The surface this binder covers is a stretch of beta strands and neighbouring loops, where hydrophobic side chains lie among charged ones. It belongs to the S1-like domain of translation initiation factor 1A from Thermoplasma volcanium.

Target sequence: GRVILPNKKKGEMFGIVEKMEGASRLSVMCEDGYTRNARIPGRMRKRMWIREKDLVIVKPWEFQPEKADVVYRYT

Starting minibinder, 91 residues: MPTTMDIALEVFDRIASARLRQAFAAAGRSADDPELQELEEKARETLELPKKQSDDEFMSHGAEFVKQIGKANADEAAAYLEEQYRKFASQ

A model of the two together, with the target as the first chain:
Amino acid sequence: GRVILPNKKKGEMFGIVEKMEGASRLSVMCEDGYTRNARIPGRMRKRMWIREKDLVIVKPWEFQPEKADVVYRYT
Amino acid sequence: MPTTMDIALEVFDRIASARLRQAFAAAGRSADDPELQELEEKARETLELPKKQSDDEFMSHGAEFVKQIGKANADEAAAYLEEQYRKFASQ
Repeated sequence: GRVILPNKKKGEMFGIVEKMEGASRLSVMCEDGYTRNARIPGRMRKRMWIREKDLVIVKPWEFQPEKADVVYRYT
Repeated sequence: MPTTMDIALEVFDRIASARLRQAFAAAGRSADDPELQELEEKARETLELPKKQSDDEFMSHGAEFVKQIGKANADEAAAYLEEQYRKFASQ
């Protein structure tokens, strides 16, 4: 199997896209129960179609944990 | 091989449980509250999920996790869990 899972030691967790916020930002319901404003990193934007209800892996920002980066999108 | 739907059902359950626990805590009730445990257990039964696993077991057995997840529609599971959260939060 090649199932990609969050690396909890790096602070990654599961999330489900709640809605698109524009400007490569998403509202993501995260597995700890909080909803975060996530961004799609620049190198991923042109090759990634993220939609509402997509399952993702996010990494909350260290000093602004209400924000996160998208790390991976499940298809 | 594990499917995105199988993983999504477990993730929806985790989100709903975390939100229910937050709501119970806001009301001064513990994570060990029997009513909370009953709601969480019923949700997993409805989703045909195996009994709740620790985070370490889930992360260690990703491929085997998929074999244990039922075939319930992710949207229906999310709606059920969200409804349970809404009922509790409106008390």

Every structure and outcome here is computed, with nothing measured in a lab. Each variant applies swaps to the baseline, the best binder so far. Residues are the binder's unless marked as the target's.

Problem: The starting design has no reliable placement on the target, so its contacts are unknown. What do F12S, Q22R, A23T and D55L do?

Solution: The variant ranks lower and is dropped. Its placement is also uncertain, so contacts cannot explain why.

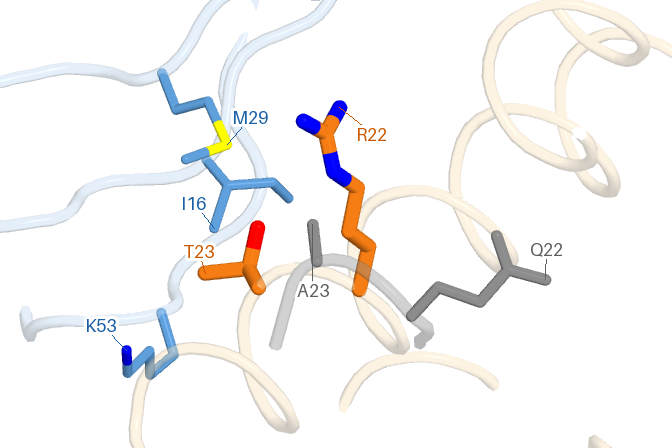
Q22R and A23T near target I16, M29 and K53, with the old binder overlaid on the new pose (old side chains gray, new orange, target blue). Throughout, dashed lines are the polar contacts of just the one model drawn; only those that persist from model to model count as bonds in the text.

Problem: From the same start, how do Q22R, A31P, D55P and D56E fare?

Solution: This is a poorer predicted binder, again with no trustworthy interface to inspect. The start remains the baseline.

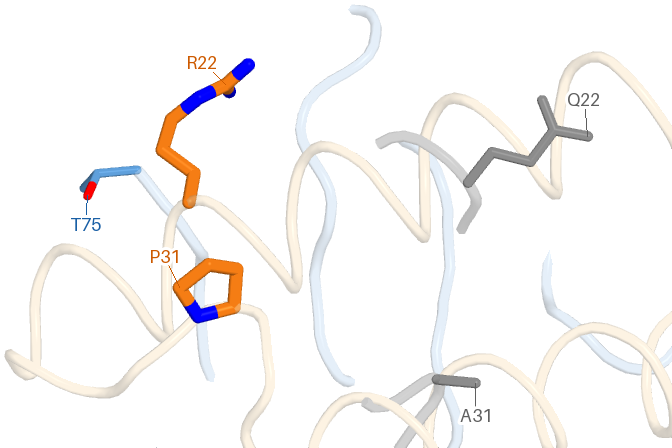
Q22R and A31P near target T75, old binder overlaid on the new pose.

Problem: What about F12K in helix 1, S54P in a loop, and E64D and K67I in helix 3?

Solution: The variant ranks higher and becomes the baseline. It now has a defined pose, although K12 only grazes target I16 and the other new residues make no lasting contact. The benefit may be indirect, and no single swap can claim it.

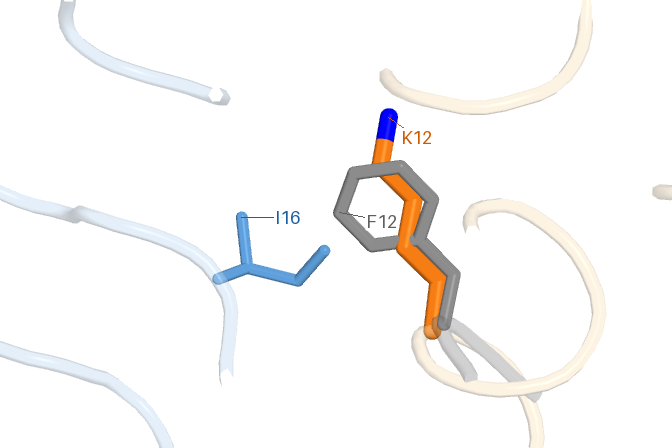
F12K beside target I16.

Problem: In helix 1, T4 rests on target L55 and Y74, V11 on target F14, I16 and L55, and I15 on target I16, M29 and C30. What follows from T4I, V11Y and I15F, plus E82L off the interface?

Solution: Predicted binding weakens sharply, and the baseline stays. The pose becomes uncertain, perhaps because aromatic rings overfill spaces that suit valine and isoleucine.

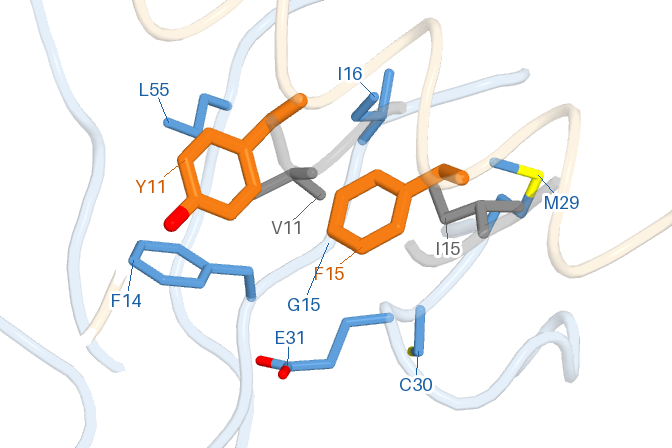
I15F and V11Y among target F14, G15, I16, M29, C30, E31 and L55.

Problem: A18 lies against target D32, while S60 and D75 have no steady partner. What do A18N, S60I and D75W change?

Solution: The rank hardly moves, so none is kept. N18 still meets target D32 and hydrogen bonds to the backbone of target E31, and W75 reaches target M29. Extra contacts need not add up to a net gain.

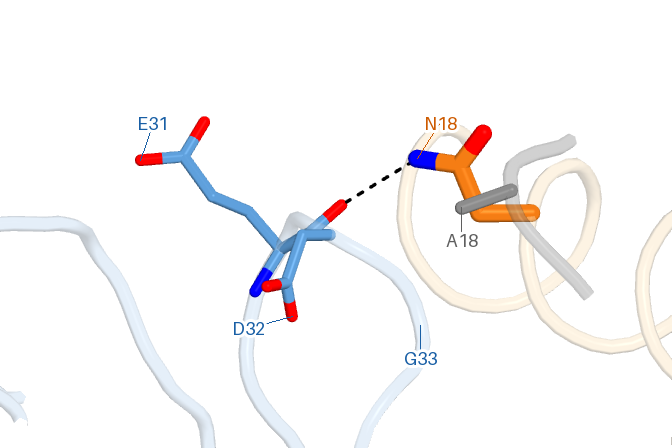
A18N beside target E31, D32 and G33.

Problem: T4 contacts target L55 and Y74, while Q22 lies on target G33 and Y34 and hydrogen bonds to the backbone of target D32. How do T4W and Q22M fare, with E82M off the interface?

Solution: They underperform badly in silico and are discarded. No dependable pose remains. Tryptophan may be too bulky here, and methionine cannot replace glutamine's hydrogen bond.

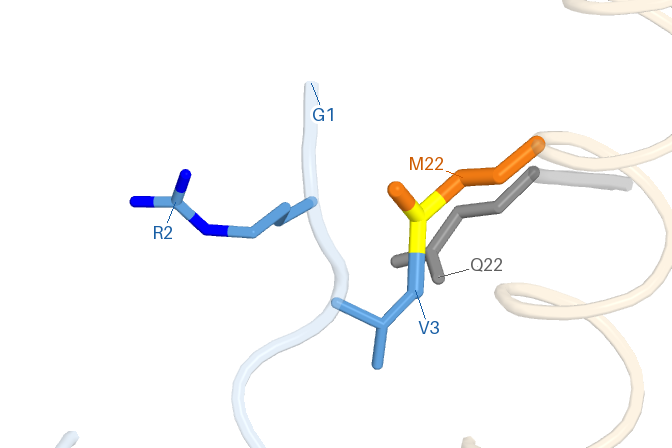
Q22M near target G1, R2 and V3, old binder overlaid on the new pose.

Problem: M1 brushes target G1 and V3, R14 forms a salt bridge with target E31, and I15 covers target I16, M29 and C30. What happens with M1Q, R14I and I15E, plus D75W at a noncontacting position?

Solution: The variant ranks far lower and is set aside. Its placement is unresolved. A plausible cause is I15E, which puts a negative charge on a hydrophobic patch close to acidic target residues.

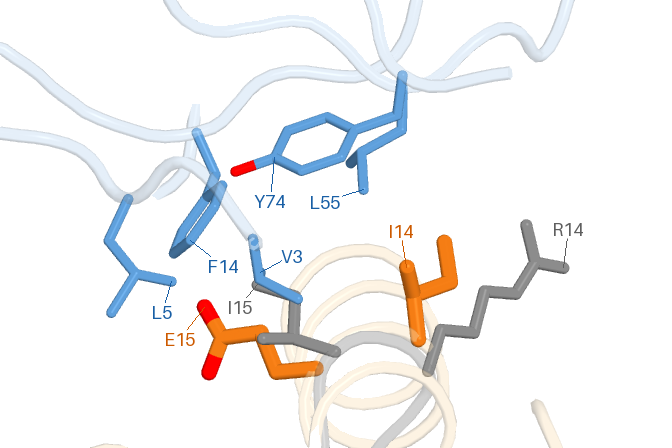
I15E and R14I near target V3, L5, F14, L55 and Y74, old binder overlaid on the new pose.

Problem: R14 pairs with target E31, A18 touches target D32, and A63 has no steady contact. What do R14G, A18N and A63L do?

Solution: Predicted binding is about level, and the baseline holds. The salt bridge goes, as does T4's packing. Meanwhile N18 bonds to the backbone of target E31, and L63, S60 and I67 reach target M29, K53 and E18, respectively. Either the salt bridge matters little or these gains offset its loss.

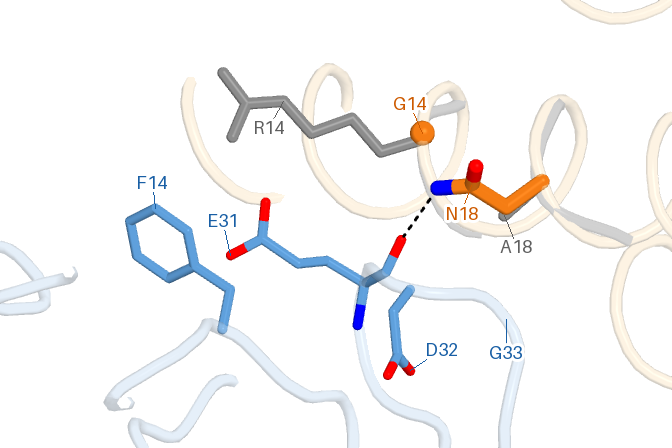
A18N and R14G with target F14, E31, D32 and G33.

Problem: R19 lies across target M29 and G33 and hydrogen bonds to target T35. What does R19Y do alone?

Solution: It is predicted to strengthen binding and joins the baseline. Y19 keeps those contacts, adds packing against target Y34, and hydrogen bonds to the backbone of target Y34 and T35. The pose shifts, bringing I7 to target V3 and S60 to target K53, while T4 and I7 leave target L55. A rigid ring with a polar tip probably suits this mix of nonpolar surface and exposed backbone.

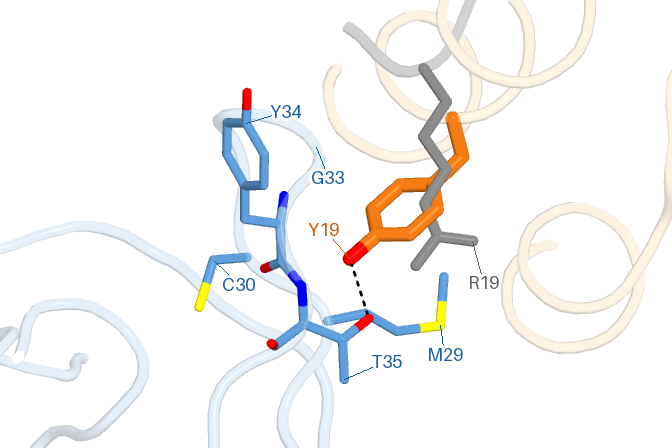
R19Y with target M29, C30, G33, Y34 and T35.

Problem: Beside Y19's network, Q22 touches target G33, S60 bonds to target K53, and I67 sits on target I16, E18 and M29. What comes of Y19L, Q22M, S60W and I67H?

Solution: The result is a much poorer predicted binder and is not kept. It has no clear pose. Leucine lacks tyrosine's hydroxyl and histidine makes position 67 more polar, so either could contribute.

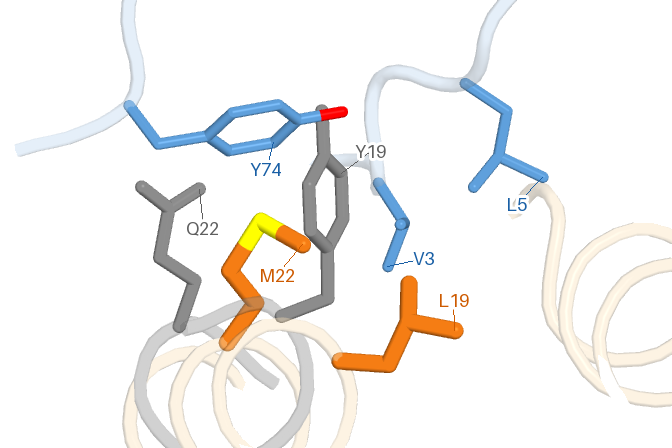
Y19L and Q22M near target V3, L5 and Y74, old binder overlaid on the new pose.

Problem: E40, K42 and E45 in helix 2 make no steady target contact. What is the effect of E40L, K42L and E45R?

Solution: The variant outperforms the baseline in silico and replaces it. The new residues also stay off the target. Elsewhere, I15 loses target C30 and R14 nears the like-charged target K8, neither of which explains the gain.

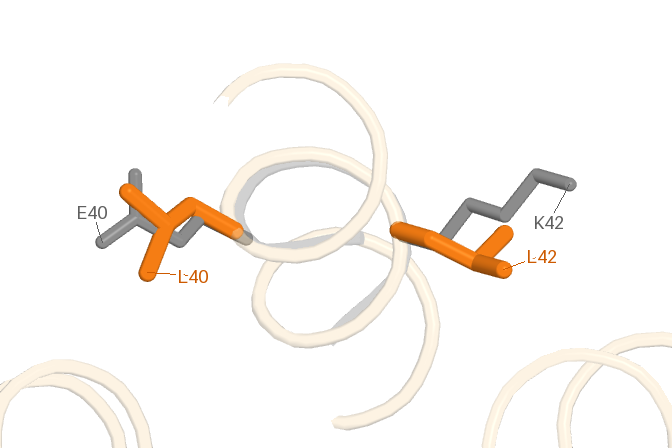
E40L and K42L, with no target residue close enough to draw.

Problem: V11 nestles against target F14 and L55, and V66 against target I16. How do V11Y and V66W fare?

Solution: They are expected to hurt greatly, so both valines stay. The binder no longer settles into a reliable position, which again suggests crowding by large rings.

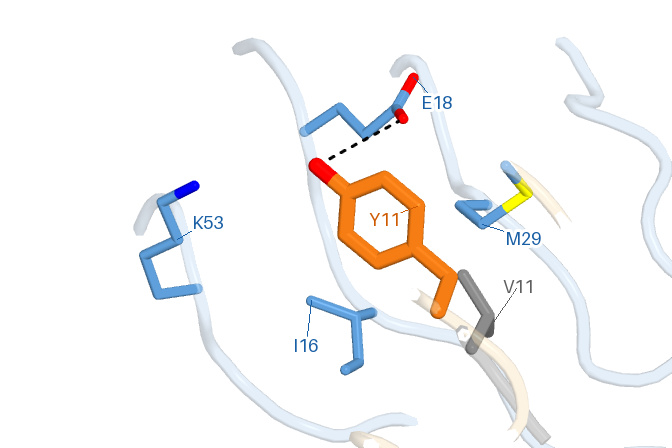
V11Y near target I16, E18, M29 and K53, old binder overlaid on the new pose.

Problem: I67 contacts target I16, E18 and M29, T4 skims target V3 and Y74, and M1 and F58 lack steady partners. What do M1Q, T4G, F58T and I67E bring?

Solution: The rank falls steeply, leaving the baseline unchanged. The pose is uncertain. E67 may be repelled by target E18, though T4G or F58T could also unsettle the binder's fold.

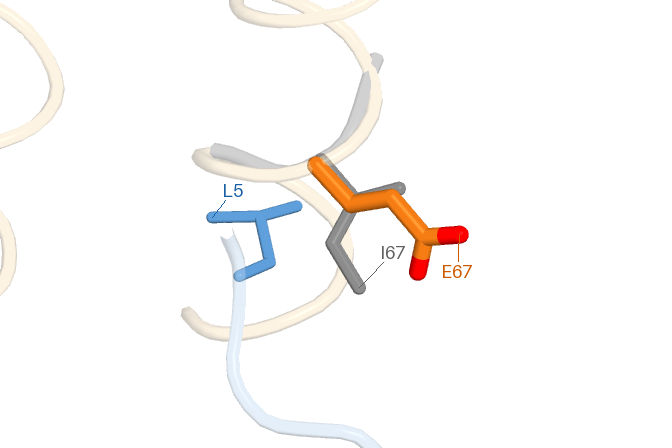
I67E near target L5, old binder overlaid on the new pose.

Problem: T4 lightly meets target V3 and Y74, V11 rests on target F14 and L55, and Q22 on target G33. What about T4Y, V11W and Q22R?

Solution: This variant ranks far lower and is dropped. Even so, Y4 lies on target Y74, W11 adds target I57 and Y74, and R22 bonds to the backbone of target G33. Elsewhere, I7 loses target F14 and I67 loses target I16, so the added bulk may displace better-fitting packing.

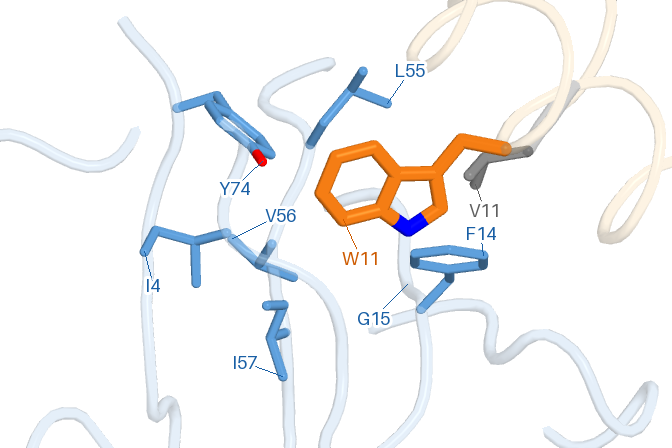
V11W among target I4, F14, G15, L55, V56, I57 and Y74.

Problem: K51 sits in a loop without lasting target contact. What does K51H do?

Solution: It is essentially neutral in silico and is not adopted. H51 stays off the target. M1 gains hydrogen bonds to target T75 and T3 meets target V3, with no evident benefit.

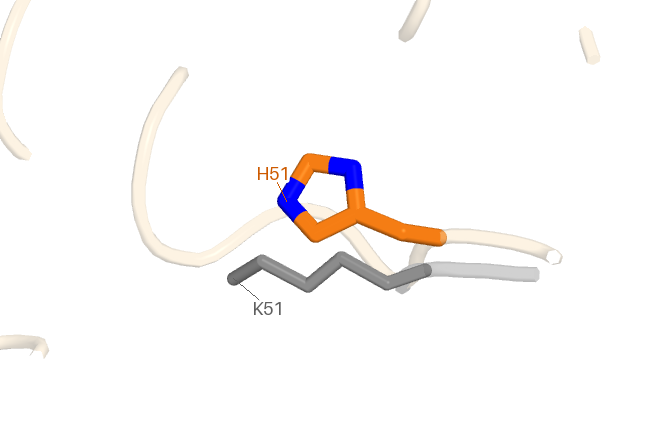
K51H, with no target residue close enough to draw.

Problem: A18 just reaches target E31, D32 and G33, and G70 grazes target M29. How do A18T and G70I perform?

Solution: They are predicted to weaken binding severely and are left behind. No reliable pose emerges. Since variants with asparagine at 18 hold their rank, crowding at 70 is the likelier cause, though branched threonine could also disturb helix 1.

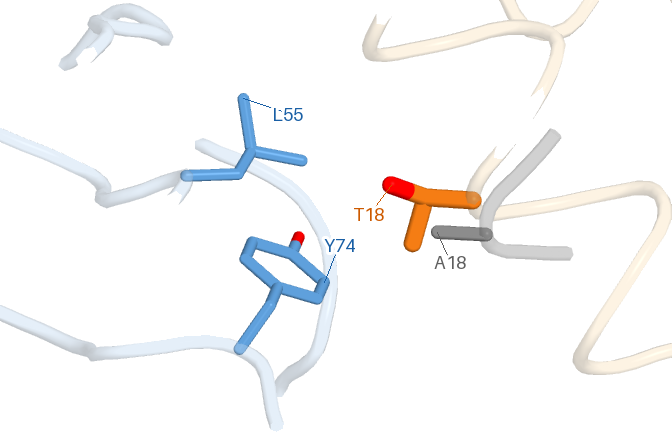
A18T near target L55 and Y74, old binder overlaid on the new pose.

Problem: Loop residues A72 and N73 have no steady partner on the target. What follows from A72L and N73S?

Solution: The pair gives a better predicted binder and is kept. Neither new residue engages the target, and V66 and I67 lose contact with target I16, so the contacts leave this gain unexplained.

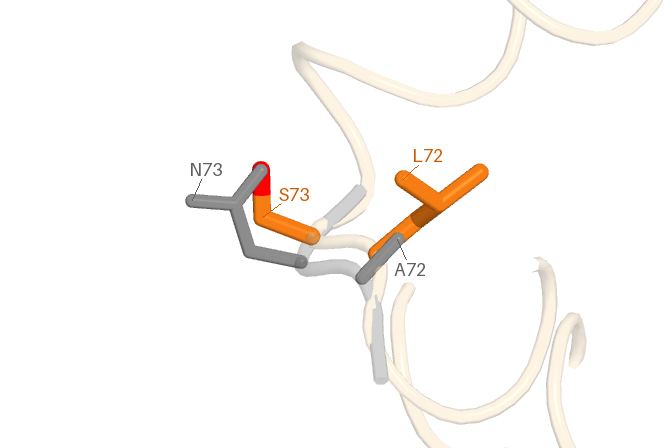
A72L and N73S, with no target residue close enough to draw.

That variant is the best overall, ranking far above the start with a confidently modelled interface. It carries F12K, R19Y, E40L, K42L, E45R, S54P, E64D, K67I, A72L and N73S.

Final sequence: MPTTMDIALEVKDRIASAYLRQAFAAAGRSADDPELQELLELARRTLELPKKQPDDEFMSHGADFVIQIGKLSADEAAAYLEEQYRKFASQ

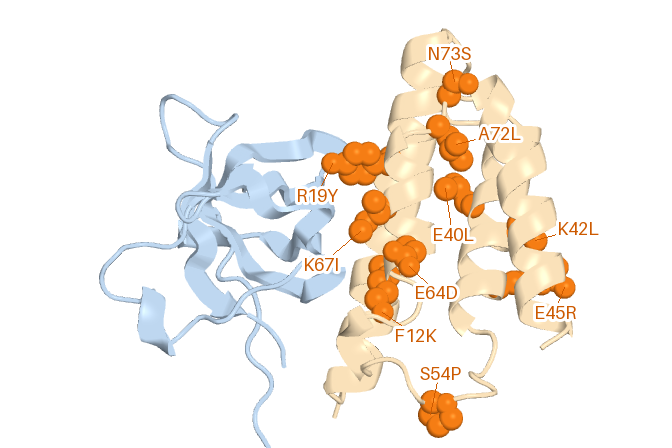
The final complex, target pale blue and binder pale orange, with side chains that differ from the start as orange spheres.

The predictions favor modest aliphatic side chains along helix 1: I7 on target V3, L5, F14 and Y74, V11 on target F14 and L55, and I15 on target G15, I16, M29 and E31. They also favor tyrosine at 19, the only gain traced to a single swap, which covers target M29, G33 and Y34 and hydrogen bonds to nearby backbone and target T35. Q22 touches target G33, and R14 forms a possibly dispensable salt bridge with target E31.

Further along the chain, the modelled interface uses hydrophobic M59 on target L55 and Y74, small A63 and acidic D64 at target K53, and aliphatic I67 across target E18, M29 and K53. Swaps away from the interface can be expected to help at times too.

The predictions disfavor aromatic rings at 11, a ring or negative charge at 15, polar residues at 67, and bulk at 66 or 70. Every variant replacing T4 or Q22 also ranks lower. All these cautions come from combined swaps, so they identify likely liabilities rather than proven ones.